The target is BolA-like protein 2 from Protostomia.

Target sequence: MSITVEQLKTKLIDKLAATHVEIEDVSDGCGAKFVAKIVSSKFDGLSLLEQHRLVNEAIADEMNLIHSFRMKTMTPEKFAAESSK

Starting antibody Fv, numbered sequentially along its heavy (HC) and light (LC) chains: VH: QVQLQQSGPRLVRPSQTLSLTCAISGDSSITSDSTWSWIRQSPSRGLEWLGRTYYKFRWRNDYAVSVKSRITVNPDTSRNQFTLQLNSVTPEDTALYYCARAPSLFPTLDFGPLEYWGQGTLVTVSS VL: QSALTQPASVSGSPGQSITISCTGTSSSKLLMDFVNWYQQHPDKAPKVLLYEVDDRASGVSSRFSGSKSGNTASLTISGLQAEDQADYHCSSVTTSDNIVFGGGTKLTVL

In silico complex, binder last:
Amino acid sequence: MSITVEQLKTKLIDKLAATHVEIEDVSDGCGAKFVAKIVSSKFDGLSLLEQHRLVNEAIADEMNLIHSFRMKTMTPEKFAAESSK
Amino acid sequence: QVQLQQSGPRLVRPSQTLSLTCAISGDSSITSDSTWSWIRQSPSRGLEWLGRTYYKFRWRNDYAVSVKSRITVNPDTSRNQFTLQLNSVTPEDTALYYCARAPSLFPTLDFGPLEYWGQGTLVTVSS
Amino acid sequence: QSALTQPASVSGSPGQSITISCTGTSSSKLLMDFVNWYQQHPDKAPKVLLYEVDDRASGVSSRFSGSKSGNTASLTISGLQAEDQADYHCSSVTTSDNIVFGGGTKLTVL
Repeated sequence: MSITVEQLKTKLIDKLAATHVEIEDVSDGCGAKFVAKIVSSKFDGLSLLEQHRLVNEAIADEMNLIHSFRMKTMTPEKFAAESSK
Repeated sequence: QVQLQQSGPRLVRPSQTLSLTCAISGDSSITSDSTWSWIRQSPSRGLEWLGRTYYKFRWRNDYAVSVKSRITVNPDTSRNQFTLQLNSVTPEDTALYYCARAPSLFPTLDFGPLEYWGQGTLVTVSS
Repeated sequence: QSALTQPASVSGSPGQSITISCTGTSSSKLLMDFVNWYQQHPDKAPKVLLYEVDDRASGVSSRFSGSKSGNTASLTISGLQAEDQADYHCSSVTTSDNIVFGGGTKLTVL
């Protein structure tokens, strides 16, 4: 079974209490490569590496189905600031 | 603290293979938590990423389209180094060559910025 | 020609703010949310300043900030100082995970 954007979104919302998740499948729909934006208060006070580690832990079970997962992580405050400009 | 030390010849003749070595030292080794890249810099083209090696279940490579047919980047875990081989060089391959390390969080591949760079090796390709 | 376009040079006086742009072409498959900025002094390797548009690397002054609008990322240096005189490079990544650098910008502090 291939992994879908919706399955990844559901996992991230559940594991990270994410308030906003955007995921694009940038492979030809084979479920191999993804680009994501993930917003969670669990990122507050964390370095970029620590934030990315939380995401990797959240989707660890899916790793055999993912060739590349490139992500932008942010707090709700940063996301709100970017959205209001 | 990670240090990248480059070695290799500074003059290469056209049609030969350019070979460079990047040795890793300090608090790190060639491991699966990083990607290991070669970049070159010339006045006419600026900075140009050439390719990398990294580990995900096996050692893998990504290469820039412009050099993909001529380049090989290999890890050497026993010597804690990685190498560049660029075949069939021409004078247009004259450049300052850098090795560099970027963090990568295995098992999900996530390539960070090029945080650590070697000292640079100016390679001239001429007769 | 790079798929990321930077001005060849910019200049400013001490204390001023300057901005360096980095624009992806519409035909490129560059991921502009993943722009990194590097500073390079003469005879030195590049040093990362910002990653992912606006996140500062460890030890980098808050005088360096970044932003993005559409296909253009920007590096802003406030309170310009003599030591800021350097070359500045942006980079991004393709959907095939290749790294692309901009052509570079020489900053002169007058």

All structures and binding outcomes here are computed predictions, and none comes from an experiment.

## Candidate 1

Evaluated first, LC Asp55Tyr is predicted to bind more strongly than the start and becomes the working design. This CDR-L2 position trades a salt bridge to target Lys78 for a hydrogen bond and adds packing against target Leu48. Covering that hydrophobic side chain probably outweighs the costs, which include LC Asp54's salt bridge to target Lys72.

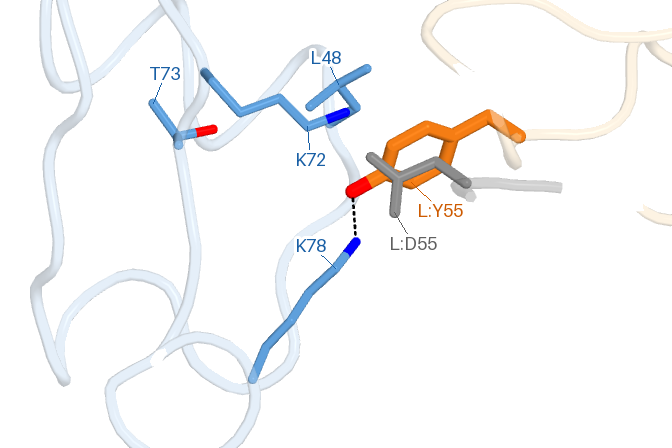
LC Asp55Tyr, with the old side chain gray, the new one orange, and target residues including Leu48, Lys72 and Lys78 blue. Throughout, dashed lines are the polar contacts of just the one model drawn; the text follows the consensus of the predictions, so the two can differ.

## Candidate 2

With HC Leu109Tyr/HC Phe111Tyr/LC Asp54Asn, predicted binding weakens, and the working design stands. In CDR-H3, HC Tyr109 still rests on target Ser68, but HC Tyr111 loses the phenylalanine's packing against target Arg70. Neutral LC Asn54 gives up the salt bridge to target Lys78. Either loss could be responsible.

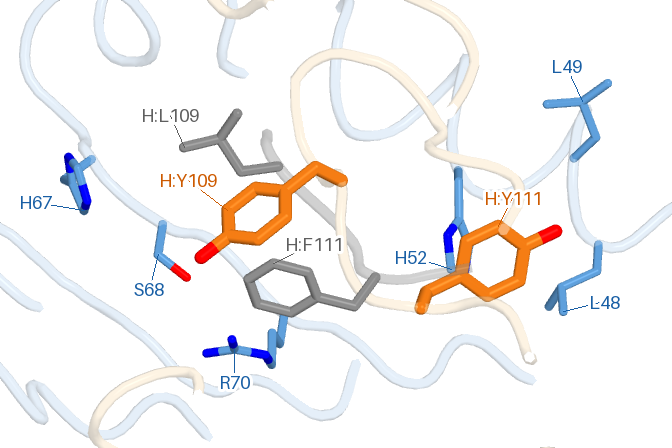
HC Leu109Tyr/HC Phe111Tyr near target His52, Ser68 and Arg70.

## Candidate 3

For HC Phe106Gly, predicted binding moves in neither direction, so the phenylalanine stays. Both residues only graze target Asn56, suggesting that this CDR-H3 ring contributes little.

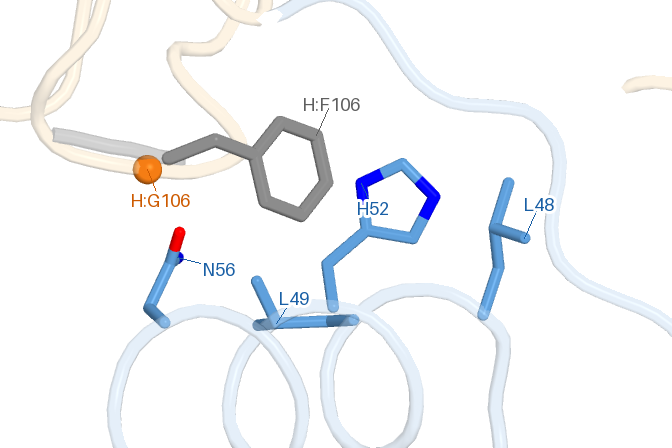
HC Phe106Gly beside target Leu49, His52 and Asn56.

## Candidate 4

HC Arg60Tyr/HC Thr108Tyr seems to help modelled binding and is carried forward. In CDR-H2, HC Tyr60 packs against target His67, where arginine made a hydrogen bond. In CDR-H3, HC Tyr108 keeps contact with target Met63 but loses the packing and backbone hydrogen bond with target Phe69. LC Asp33 and LC Phe34 also settle against target Lys72. Neither mutation can be credited alone.

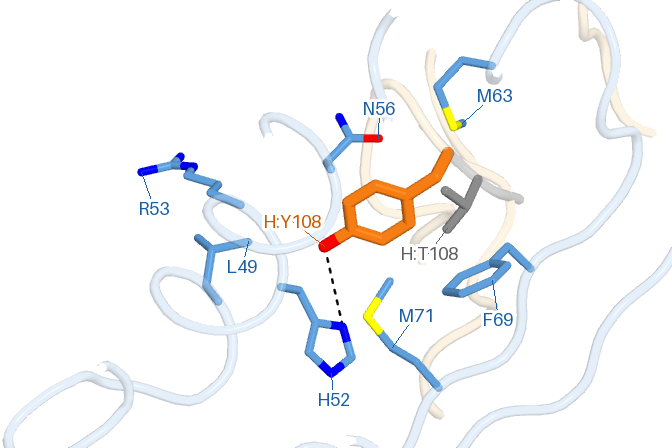
HC Thr108Tyr among target Asn56, Met63 and Phe69.

## Candidate 5

The binder carrying LC Asp97Gln roughly matches the working design in predicted binding and is not kept. The CDR-L3 aspartate hydrogen-bonds to target Ser68 and pairs with the charge of target Arg70. Glutamine instead lies against that arginine and hydrogen-bonds to it, apparently an even exchange.

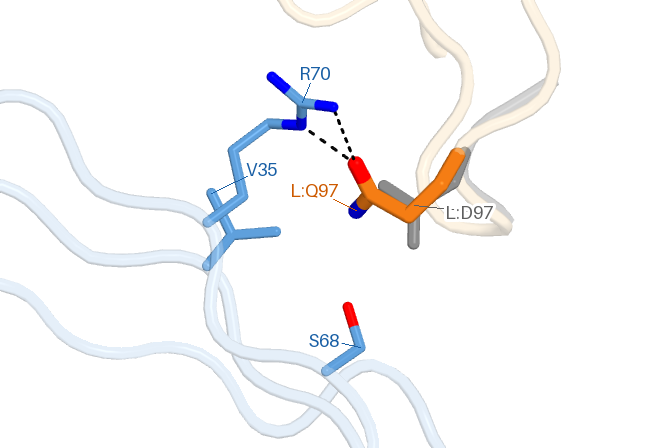
LC Asp97Gln with target Val35, Ser68 and Arg70.

## Candidate 6

Evaluated next, HC Tyr60Leu is predicted to bind more weakly than the working design and is dropped. Leucine loses the contact with target His67, perhaps because it lacks the reach and flat face of an aromatic ring. HC Arg52 also comes close to the like charge of target Arg70.

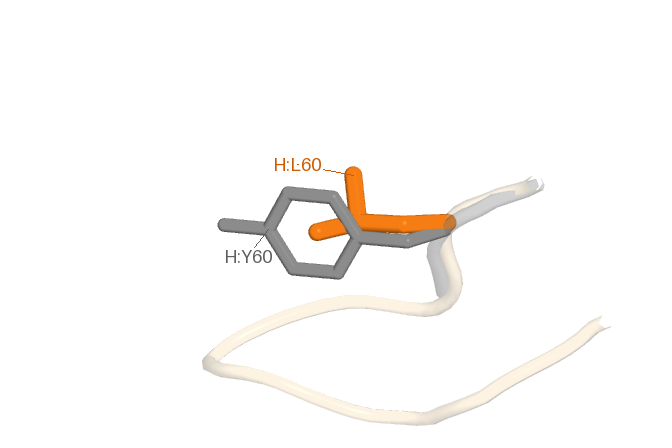
HC Tyr60Leu, with the old binder superimposed on the new pose.

## Candidate 7

With HC Lys56Phe/HC Leu109Thr, computed binding weakens sharply, and neither is kept. The CDR-H2 lysine only brushes target His67, and phenylalanine finds no lasting contact. HC Thr109 actually firms up a loose position, touching target Ser68 and hydrogen-bonding to the backbone of target Phe69. These contacts do not explain so large a fall.

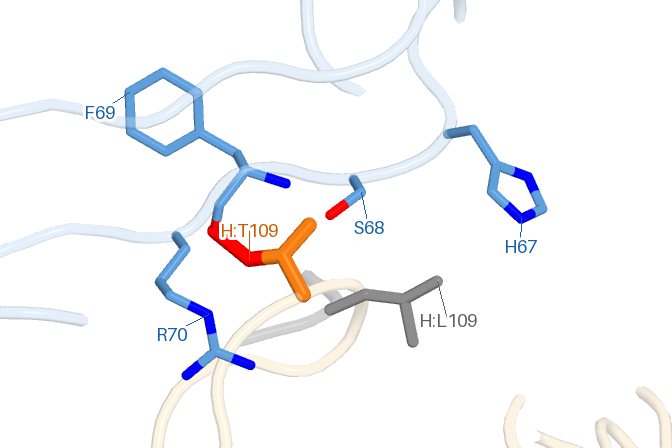
HC Leu109Thr alongside target His67, Ser68, Phe69 and Arg70.

## Candidate 8

For HC Leu105Val, the predicted direction is downward, so leucine remains. This CDR-H3 residue skims the target's helical Leu49 and His52, whereas valine reaches only the former. The shorter side chain may cover the helix less well, though such faint contacts are thin evidence.

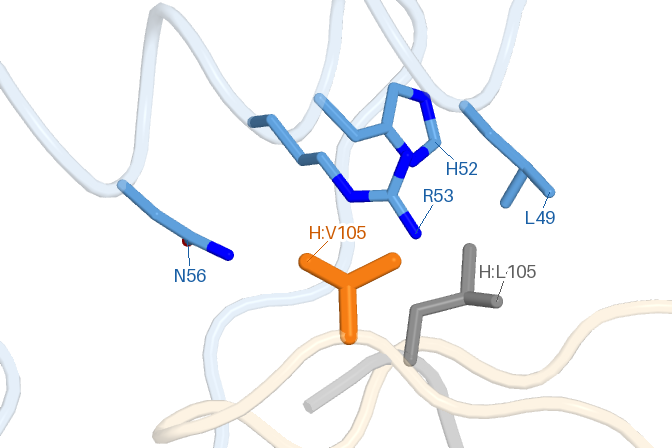
HC Leu105Val near target Leu49, His52 and Arg53.

## Candidate 9

LC Asp54Ser seems to hurt modelled binding badly and is rejected. The CDR-L2 salt bridge to target Lys78 disappears, and serine makes no stable contact in its place. Together with the asparagine in candidate 2, this suggests that the negative charge matters here.

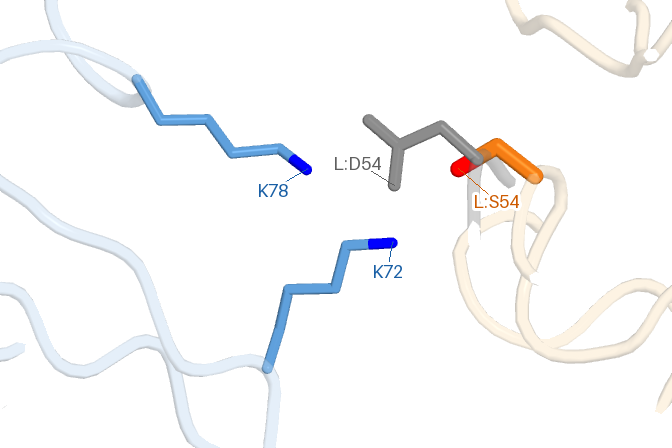
LC Asp54Ser with target Lys72 and Lys78.

## Candidate 10

The binder carrying HC Phe106Ser outperforms the working design in predicted binding and replaces it. Serine, like phenylalanine, grazes target Asn56, and it also brushes target Met71. The clearer gains lie elsewhere: HC Tyr108 pairs its backbone with target Phe69, HC Leu109 meets target Ser68, and LC Phe34 meets target Val35. Since glycine made little difference, removing the ring seems insufficient; serine may favor a better-seated loop.

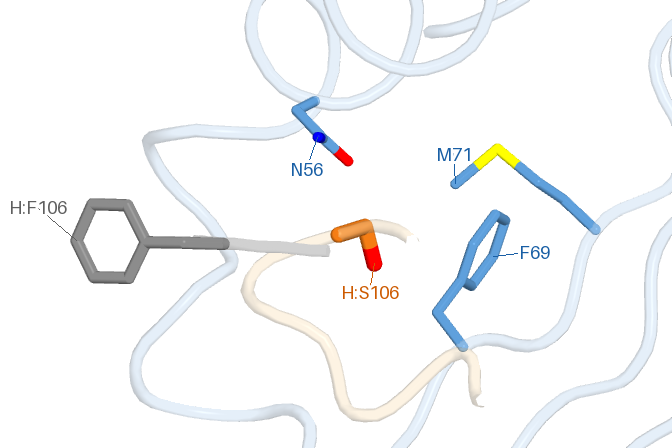
HC Phe106Ser near target Asn56, Phe69 and Met71.

## Candidate 11

Evaluated together, HC Tyr108Trp/HC Leu109Gln/LC Phe34Glu give far weaker predicted binding and are discarded. HC Trp108 spreads further than tyrosine, reaching target Ile59 and Ile66, and HC Gln109 hydrogen-bonds to target His67. In CDR-L1, however, glutamate surrenders the ring's packing across target Val35, Arg70, Met71 and Lys72. HC Tyr54 and HC Lys56 also lose their hydrogen bonds to the target's Ile66–His67 loop. These losses plausibly outweigh the added packing.

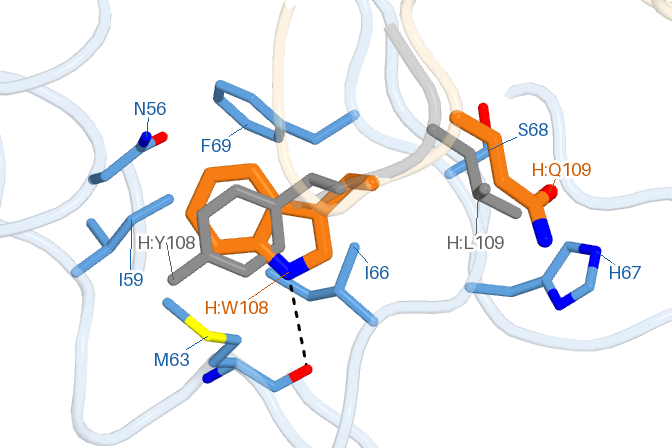
HC Tyr108Trp/HC Leu109Gln among target Ile59, Met63, His67 and Phe69.

## Candidate 12

With HC Tyr54Val/HC Tyr108Phe/LC Phe34Leu, predicted binding falls steeply, leaving the working design unchanged. HC Val54 has no hydroxyl to bond with target His67, and LC Leu34 retains only target Arg70 from the ring's broad footprint. HC Phe108 packs more widely but loses the backbone bond to target Phe69, while HC Lys56 again releases the target's Ile66–His67 loop. The blame cannot be apportioned.

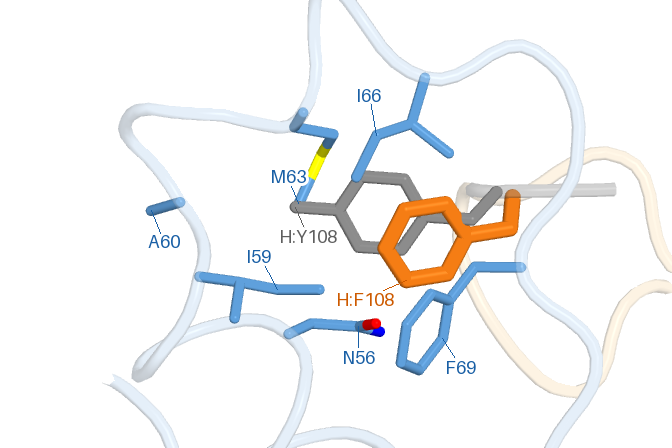
HC Tyr108Phe among target Ile59, Met63, Ile66 and Phe69.

## Candidate 13

For HC Tyr108His/HC Leu109Gln/LC Thr95Arg, predicted binding moves upward, and all are carried forward. HC His108 keeps the packing on target Met63 and the backbone pairing with target Phe69, adding a hydrogen bond to the methionine's backbone. HC Gln109 sits more loosely than leucine. In CDR-L3, LC Arg95 preserves contact with target Val26 and extends to a salt bridge with target Glu24. Either new polar interaction could underlie the gain.

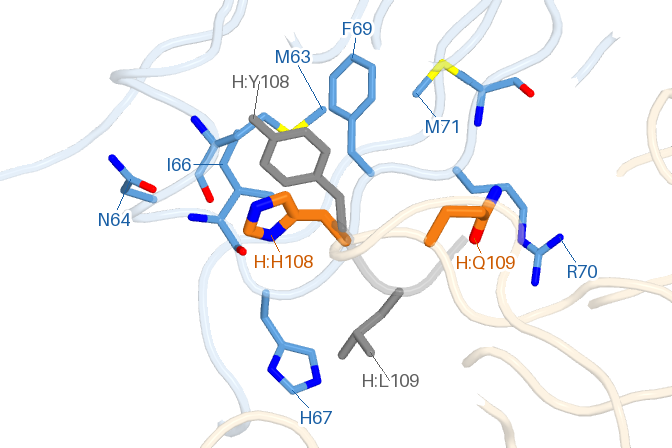
HC Tyr108His/HC Leu109Gln near target Met63, His67 and Phe69.

## Candidate 14

HC Tyr60Thr/LC Glu52Tyr seems to hurt computed binding and is set aside. HC Thr60 hardly reaches target Cys30 and His67, both of which tyrosine packs against. In CDR-L2, LC Tyr52 keeps its backbone bond to target Lys72 but swaps contact with target Leu48 for a hydrogen bond to target Arg70. Candidate 6 makes the missing HC ring a reasonable suspect.

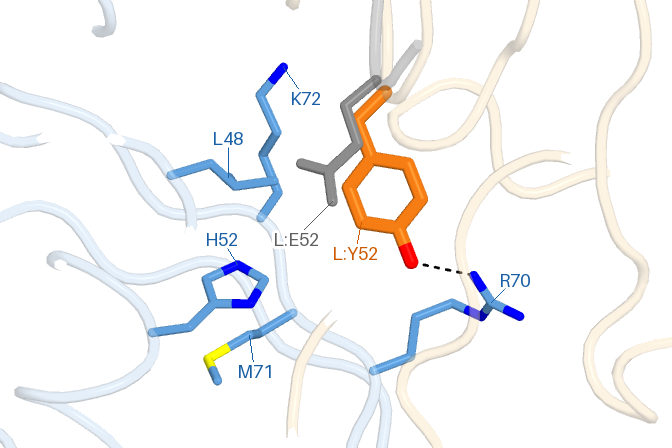
LC Glu52Tyr with target Leu48, Arg70 and Lys72.

## Candidate 15

The binder carrying HC Tyr60Arg/HC Pro103Leu/LC Tyr55Glu is predicted to underperform the working design and is not adopted. HC Arg60 hydrogen-bonds to target His67 but leaves target Cys30, and HC Lys56 loses its bond to that histidine's backbone. LC Glu55 still touches target Leu48 and gains a salt bridge to target Lys78. HC position 103 makes no steady contact either way, though losing proline might loosen CDR-H3.

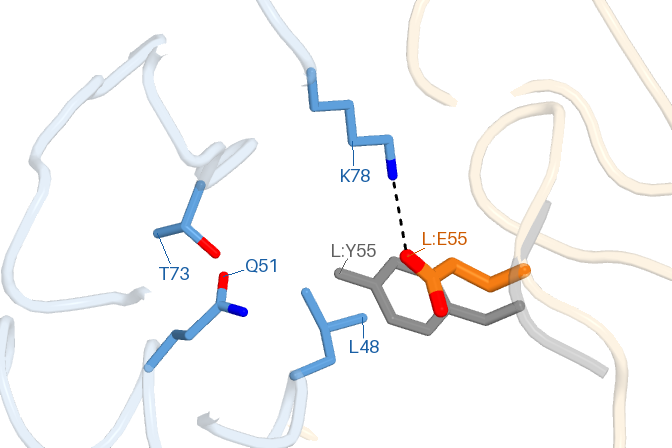
LC Tyr55Glu beside target Leu48 and Lys78.

## Candidate 16

Evaluated alone, LC Asp97Trp is expected to bind more weakly, so aspartate stays. Here aspartate scarcely contacts target Arg70, whereas tryptophan lies against both it and target Val35. LC Val93 loses its own packing on that arginine, so the bulky ring may displace a useful contact.

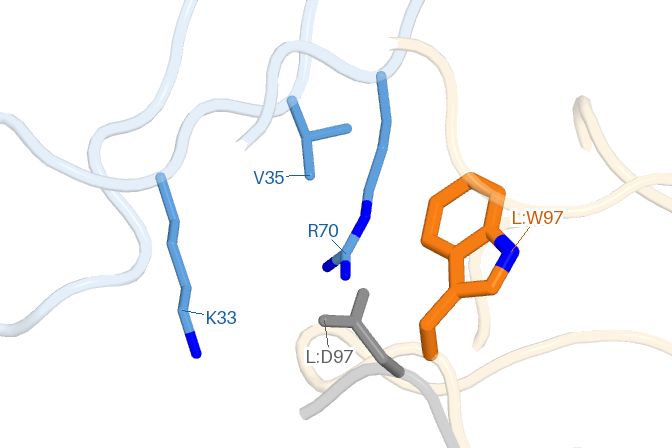
LC Asp97Trp near target Lys33, Val35 and Arg70.

## Candidate 17

With LC Glu52Gln, predicted binding holds about steady, and glutamate is retained. Contact with target Leu48 gives way to a hydrogen bond to the backbone of target Met71, while the residue's own backbone still bonds to target Lys72. The charge appears dispensable here.

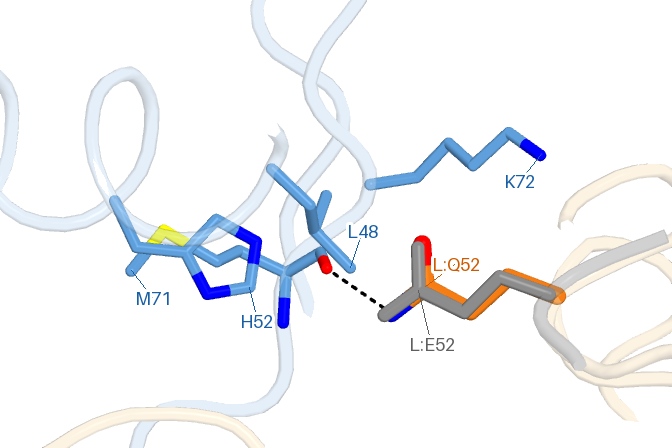
LC Glu52Gln with target Leu48, Met71 and Lys72.

## The resulting design

The best design overall is candidate 13, which differs from the start by HC Arg60Tyr/HC Phe106Ser/HC Thr108His/HC Leu109Gln/LC Asp55Tyr/LC Thr95Arg. It is predicted to bind far better than the start, with a confidently modelled interface.

Final sequence: VH: QVQLQQSGPRLVRPSQTLSLTCAISGDSSITSDSTWSWIRQSPSRGLEWLGRTYYKFRWYNDYAVSVKSRITVNPDTSRNQFTLQLNSVTPEDTALYYCARAPSLSPHQDFGPLEYWGQGTLVTVSS VL: QSALTQPASVSGSPGQSITISCTGTSSSKLLMDFVNWYQQHPDKAPKVLLYEVDYRASGVSSRFSGSKSGNTASLTISGLQAEDQADYHCSSVTRSDNIVFGGGTKLTVL

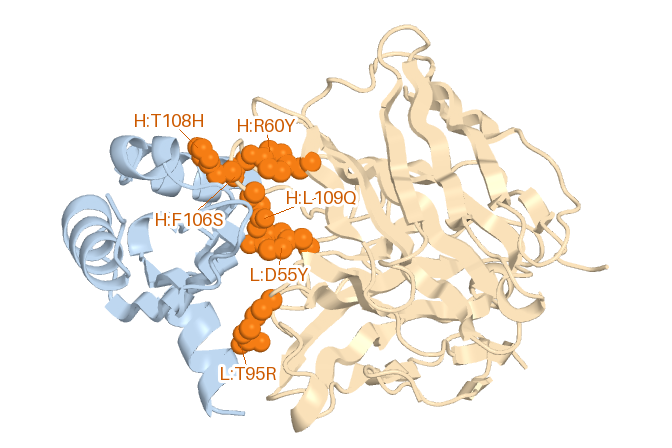
The final complex, with the target pale blue, the binder pale orange, and side chains that differ from the start as orange spheres.

## What this target wants

On the light chain, the predictions favor aspartate at LC 54 facing target Lys78, and tyrosine at LC 55 covering target Leu48. On the heavy chain, they favor an aromatic ring at HC 60 against target Cys30 and His67, leucine over valine at HC 105, and a small, polar serine at HC 106. Single mutations support each of these.

Less certainly, because the evidence comes from combined mutations, they favor histidine at HC 108 by target Met63 and Phe69, arginine at LC 95 opposite target Glu24, and phenylalanines at LC 34 and HC 111 around target Arg70. The same holds for keeping HC Tyr54 and HC Lys56 as hydrogen-bonding partners of target His67.

Glutamine appears tolerated at LC 52 and LC 97. The predictions argue against neutralizing LC 54, stripping away well-packed rings, or adding bulk at LC 97: a side chain that touches more of the target can still leave the whole interface worse off.